The target was an Immunity protein 63 domain-containing protein from Acidobacteriota.

Target sequence: MTKELKILQAEYNELCQRVRPYDGQYTILTEREDVGVAHVEFTGGEYHYIVTERGLDLERRSTADRCEILYWMIYSLTFWMGVEFEFKNRIEGPDSRRMIFAHWLEQMKKADQAMADRLEIDIAEILAKNPFIDQDSSG

Starting minibinder sequence: MSEIVERARRLLRSFPAPLQFKALRALEPLVPELIEEMEDEEEKEYIKEQFDEMSDELFEKLKRR

Computed backbone of the complex, before any changes:
């Protein structure tokens, strides 16, 4: 693992520990697994955030800024937590995204307030394209 | 008819395509836990098959982007 990836992993672990304390260490994947999970590479002076499935790149983002790739990684982790939370704890309301977004933002605030502020904007953009549908929802 | 499959499909449709994939990946580890104690082996197999189909559908959608 390169020096840049070791630094990224240490910073990722620090943020993850704020969100969900863990006796071990959170690590980053640096090798392709082809099962729809992200891995990270450092080449050409940039970090690459790559999601692969069945031998294809489904997502590829690049940046020289560690803060940017850390946001992509924590964004994905906390979204996962939001979906998991909603699926295990569904209580009320036809639009499950209300619980998901609330939990997602709550977890991101634990990691970093600036990231949470950015996430609020990103969530607003999602809702602008796909508004809540609480009333008269079938099913 | 599985309620689990219906909930998953409804949830996925509520997101833009990029987030649909992330949501599916969050649900997949939960499936074994949810069906482990079911006695109906045909229903368990149906649920697994439906999650595979959801994955195939999203893969094809994202591949065409």
């Amino acid at each position: 693992m390169t020096k840049e990836l070791k630094i990224l992993q240490a910073e990722y672990n620090e943020l993850c520990q704020r969100v969900r304390p863990y006796d071990g260490q959170y690590t980053i994947l640096t090798e392709r697994e082809d099962v729809g999970v992200a891995h990270v590479e450092f080449t050409g002076g940039e970090y690459h955030y790559i999601v692969t499935e069945r031998g294809l790149d489904l997502e590829r983002r690049s940046t020289a800024d560690r803060c940017e790739i850390l946001y992509w990684m924590i964004y994905s982790l906390t979204f996962w937590m939001g979906v998991e939370f909603e699926f295990k704890n569904r209580i009320e309301g036809p639009d499950s995204r209300r619980m998901i977004f609330a939990h997602w933002l709550e977890q991101m605030k634990k990691a970093d307030q600036a990231m949470a502020d950015r996430l609020e904007i990103d969530i607003a953009e999602i809702l602008a394209k796909n508004p809540f549908i609480d009333q008269d929802s079938s099913g | 008819m599985s309620e689990i499959v219906e909930r998953a499909r409804r949830l996925l449709r509520s997101f833009p395509a990029p987030l649909q994939f992330k949501a599916l990946r969050a649900l997949e580890p939960l499936v074994p836990e949810l069906i482990e104690e079911m006695e109906d082996e045909e229903e368990k197999e149906y649920i697994k098959e439906q999650f595979d189909e959801m994955s195939d559908e999203l893969f094809e959608k994202l591949k065409r982007r």

All structures were computed rather than measured, so every effect on binding should be read as a prediction.

The first step, D56G, removed a side chain in the binder's third helix that formed a salt bridge with target R54. The edit was predicted to be harmless, and the starting design remained the running best. Glycine only grazed R54, suggesting that this charge pair contributed little.

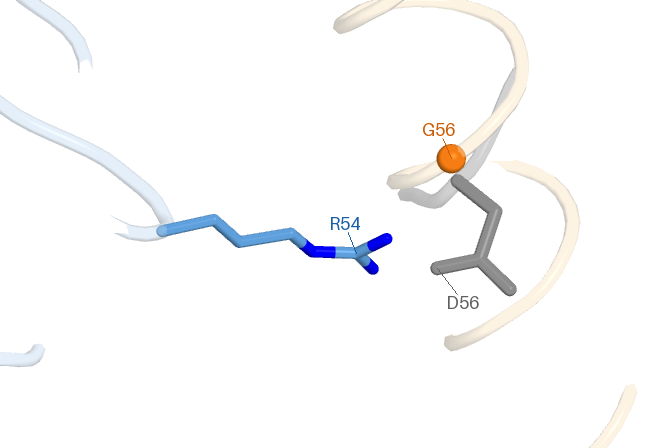
D56G beside target R54, with the old side chain in gray, the new one in orange and the target in blue. Each close-up shows one of several predicted models, with close polar atoms joined by dashes; the description keeps to bonds found in a majority of the models.

Step 2, F15I, replaced a phenylalanine in the loop after the binder's first helix that lay against target F79, R97, I100 and F101. The result was a large predicted gain, and this design became the running best. Isoleucine touched only R97. Nearby, binder S14 added a hydrogen bond to R97, and binder L19 exchanged target I126 for W104. The smaller side chain may have let its neighbors settle better, although the contacts did not fully explain so large an effect.

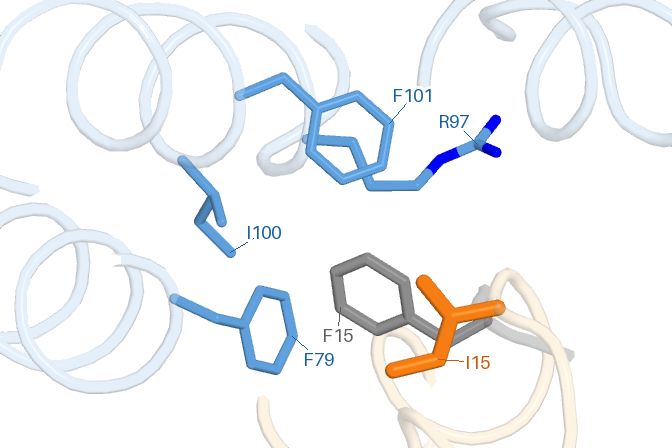
F15I with target F79, R97, I100 and F101.

In step 3, L34M changed a leucine of the second helix that rested against target F87. The modelled interface was about as good as before, and the edit was not kept. Methionine reached the same ring, apparently supplying an equivalent nonpolar surface.

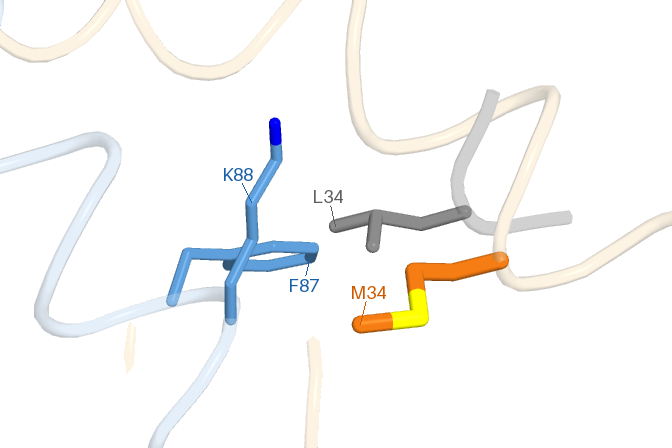
L34M with target F87 and K88.

Step 4, L11H, altered a first-helix leucine in contact with target I100. The modelled interface deteriorated sharply, so leucine stayed. Histidine hydrogen-bonded to target E86 and touched F87 but no longer reached I100. The new polar contact probably could not compensate for the lost hydrophobic one.

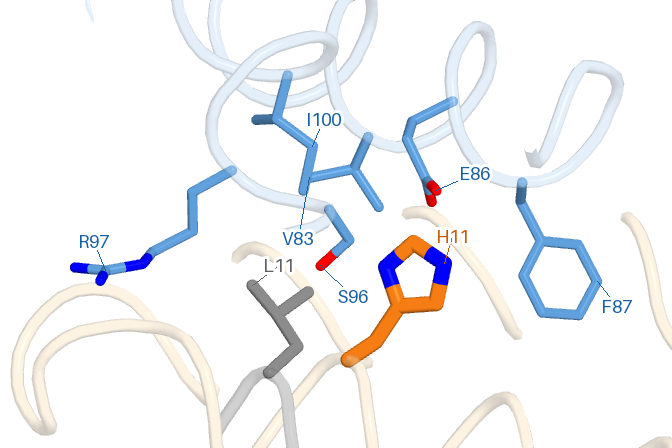
L11H with target V83, E86, F87, S96, R97 and I100.

Step 5, L11R, replaced the same leucine next to target I100 with a long, charged side chain. It produced a large predicted loss and was discarded. Arginine lay along target E86 and S96, forming a salt bridge with E86, while the S14 hydrogen bond and the L19 contact gained in step 2 disappeared. Both polar replacements had abandoned I100, implying that this site favored a nonpolar residue even with an acidic partner in reach.

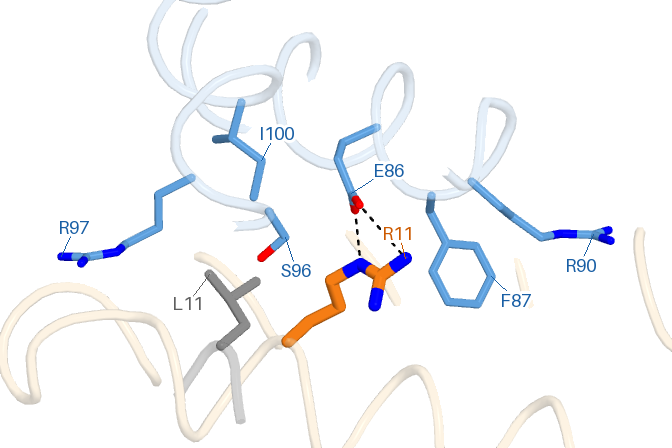
L11R with target E86, F87, R90, S96, R97 and I100.

In step 6, L27M changed a second-helix leucine that sat against target V83 and F87. Predicted binding hardly moved, and the running best stood. Methionine lost V83 but retained F87, which may have been enough nonpolar contact for this position.

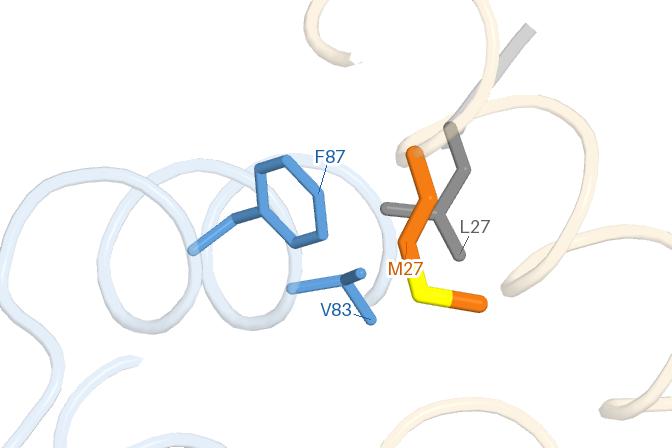
L27M with target V83 and F87.

Step 7, R65Y, edited the binder's last residue, which had no consistent contact with the target. The edit was predicted to be neutral and was not retained. Tyrosine found no lasting partner either, so the terminus probably lay outside the working interface.

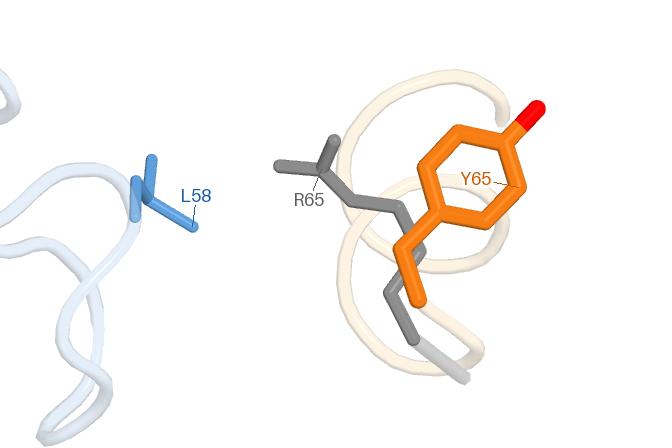
R65Y with target L58.

Step 8, K63N, shortened a third-helix lysine that leaned against target L56. There was no clear predicted gain or loss, and lysine was kept. Asparagine scarcely reached L56, and binder F21 and F59 lost touch with target G36 and L58, respectively. These contacts appeared to be dispensable.

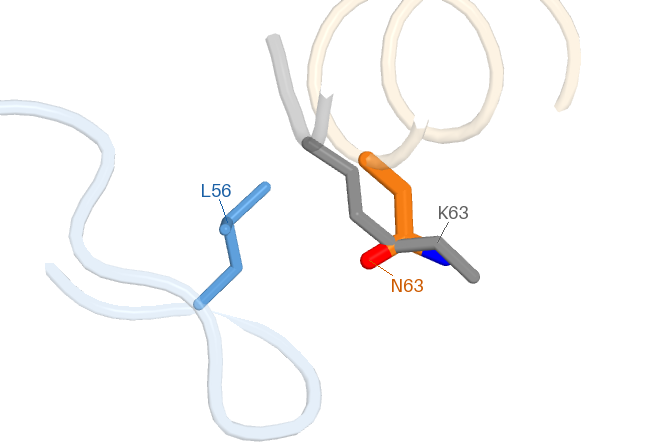
K63N with target L56.

In step 9, R7H replaced a first-helix arginine that hydrogen-bonded to the backbone of target F87 and touched both F87 and the similarly charged R90. The modelled interface clearly improved, and the running best now carried F15I+R7H. Histidine hydrogen-bonded to target E86 and nestled among E86, F87, R90 and S96, while binder R10 came into contact with target Q135. A compact, mostly uncharged ring likely fitted this site while relieving repulsion from R90.

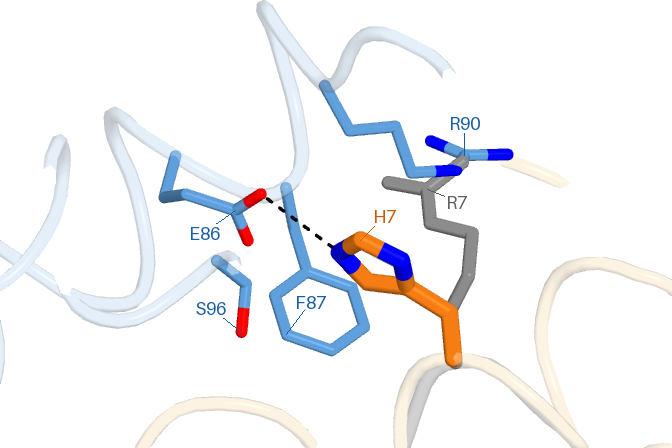
R7H with target E86, F87, R90 and S96.

Step 10, S14D, changed a serine at the end of the first helix that lay against target R97 and hydrogen-bonded to it through both backbone and side chain. The edit was predicted to be harmless but was not adopted. Aspartate kept the backbone bond, lost the side-chain bond and sat near the negative charge of target D95. It formed no salt bridge with R97, which may be why the added charge brought no benefit.

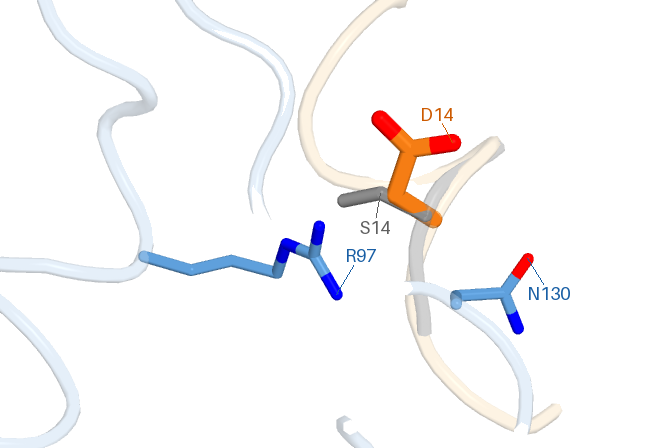
S14D with target R97 and N130.

In step 11, R10K exchanged a first-helix arginine that touched target Q135. The modelled interface neither improved nor deteriorated, so arginine remained. Lysine hydrogen-bonded to Q135, suggesting that either long, basic side chain could serve here.

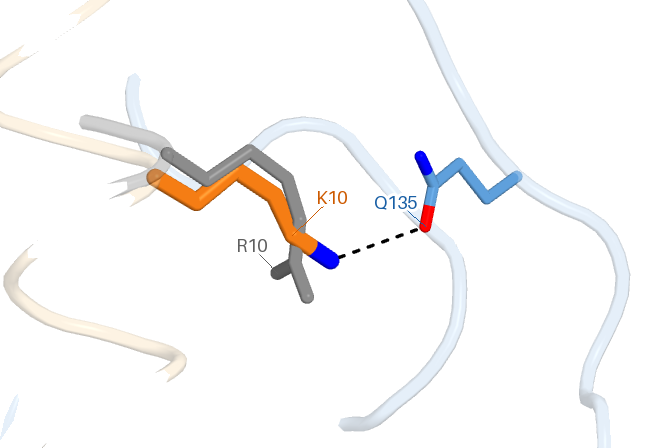
R10K with target Q135.

Step 12, E3N, removed a glutamate near the binder's N-terminus that lay against target R90 and formed a salt bridge with it. The predicted effect was negligible, and the running best was unchanged. Asparagine made no persistent target contact, and the bridge between binder R25 and target E53 also vanished. Such charge pairs may have been worth little because water competes for them.

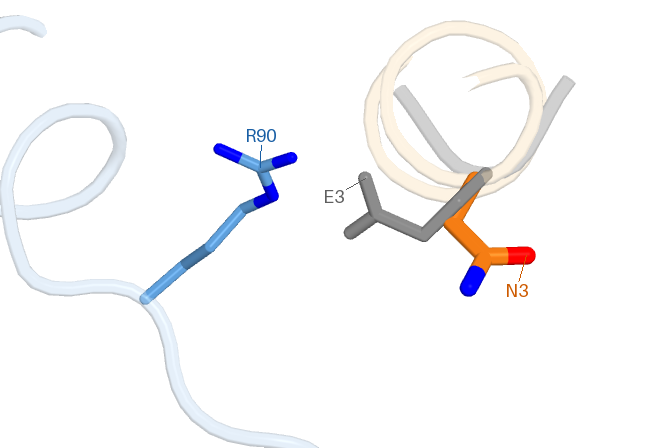
E3N with target R90.

Step 13, L30G, deleted a second-helix side chain that rested against target E84 and K88. This edit was predicted to be clearly harmful and was dropped. Glycine merely brushed target F87, and binder H7 lost its close fit against E86 and F87. Leucine had probably covered the nonpolar stems of E84 and K88, and glycine may also have loosened the helix.

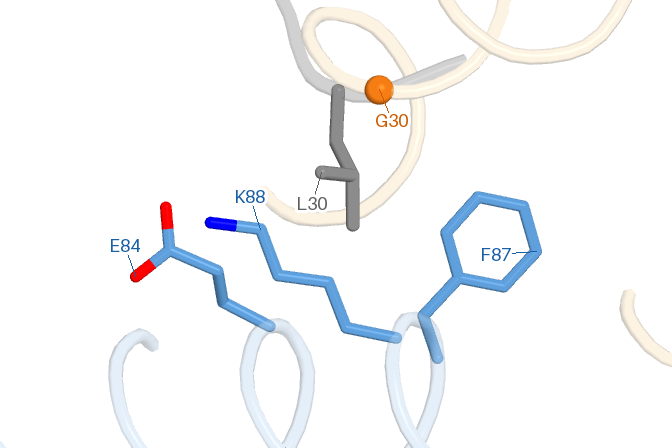
L30G with target E84, F87 and K88.

In step 14, F59M replaced a third-helix phenylalanine that spanned target E53, R54, L56 and L58. Binding was predicted to stay about the same, and the edit was set aside. Methionine reached all the same residues, so nonpolar bulk seemed sufficient without an aromatic ring.

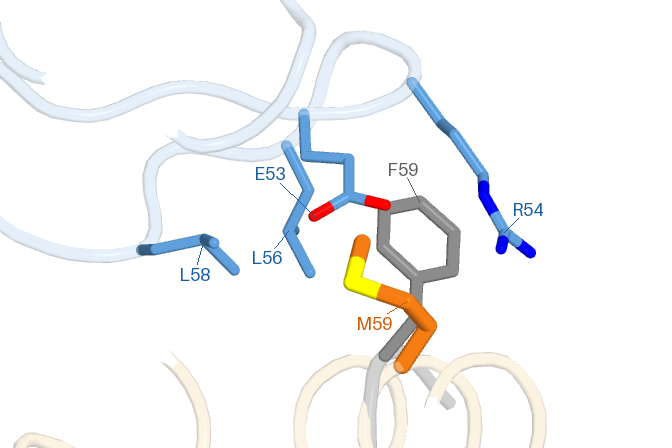
F59M with target E53, R54, L56 and L58.

Step 15, L27Y, returned to the leucine beside target V83 and F87. The modelled interface held steady, and the running best kept its leucine. Tyrosine preserved both contacts, while binder L30 gained contact with F87 and binder H7 lost it. The larger residue seemed only to redistribute the packing around that ring.

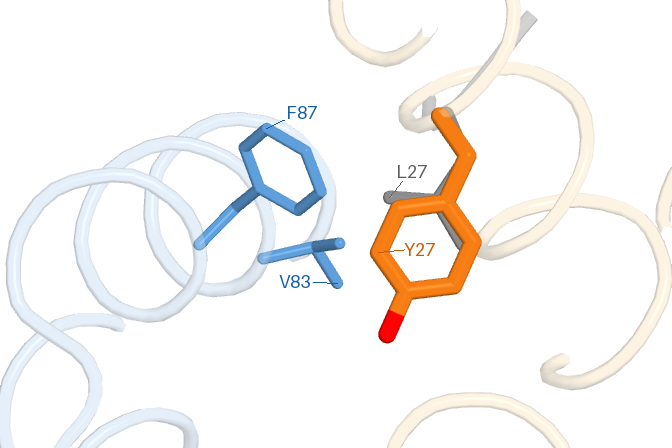
L27Y with target V83 and F87.

Step 16, L27F, substituted phenylalanine for the same leucine against target V83 and F87. It was predicted to be neither helpful nor harmful and was not carried forward. The ring touched both residues, and a new salt bridge joined binder E33 to target K88. Together, the edits at position 27 suggested a site that accepted varied hydrophobic shapes without rewarding extra size.

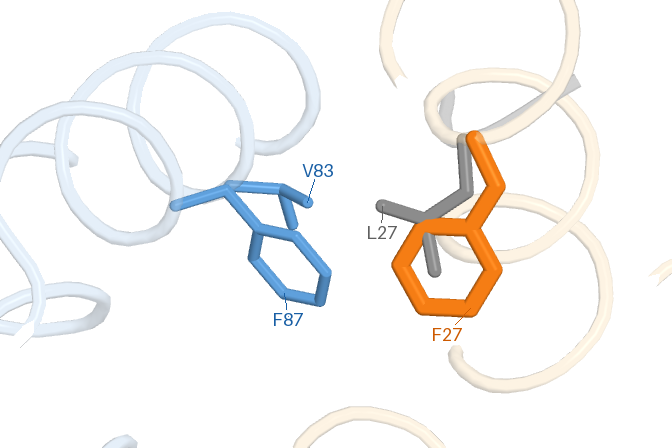
L27F with target V83 and F87.

In step 17, I4A trimmed a first-helix isoleucine that contacted target F87 and R90. No appreciable change was predicted, and the edit was not kept. Alanine still touched F87 but lost R90. Binder L30 gained contact with F87 as H7 lost it, so this patch apparently tolerated some rearrangement.

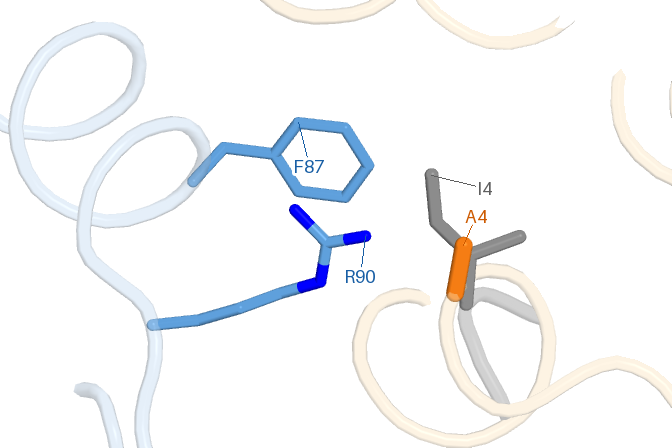
I4A with target F87 and R90.

The best design overall was F15I+R7H, which had a confidently modelled interface and showed a large predicted gain over the start.

Final sequence: MSEIVEHARRLLRSIPAPLQFKALRALEPLVPELIEEMEDEEEKEYIKEQFDEMSDELFEKLKRR

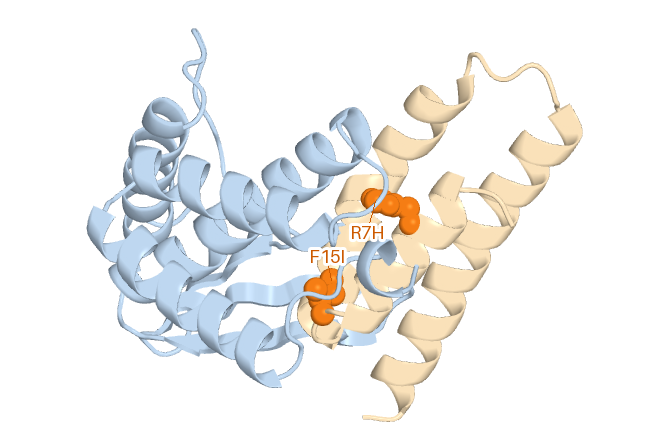
The final complex, with the target in pale blue, the binder in pale orange and the side chains changed from the start as orange spheres.

Overall, the predictions favored nonpolar coverage of the target's helical face. The binder positions most sensitive to replacement were L11, against target I100, and L30, against target E84 and K88. Leucine was preferred at both, and the changes to avoid were histidine or arginine at position 11 and glycine at position 30. Position 15 favored isoleucine over the bulkier phenylalanine beside target R97. Position 7 favored a histidine that hydrogen-bonded to target E86 over an arginine close to the positive charge of target R90.

Binder L19, F21, K22, A23 and A26 also lined the interface, meeting target residues that included L58, E59, Y75, F79, W80 and W104, but they were never edited and their preferences remained unknown. Positions 27, 34 and 59 accepted every hydrophobic or aromatic replacement tried, while positions 4, 10, 14, 63 and 65 each tolerated their single edit. Salt bridges from binder E3 and D56 could be removed at no clear predicted cost, and the one formed by arginine at position 11 did not make up for losing leucine. The predictions therefore favored well-fitted hydrophobic side chains and the avoidance of like charges near R90 at position 7 over the addition of salt bridges.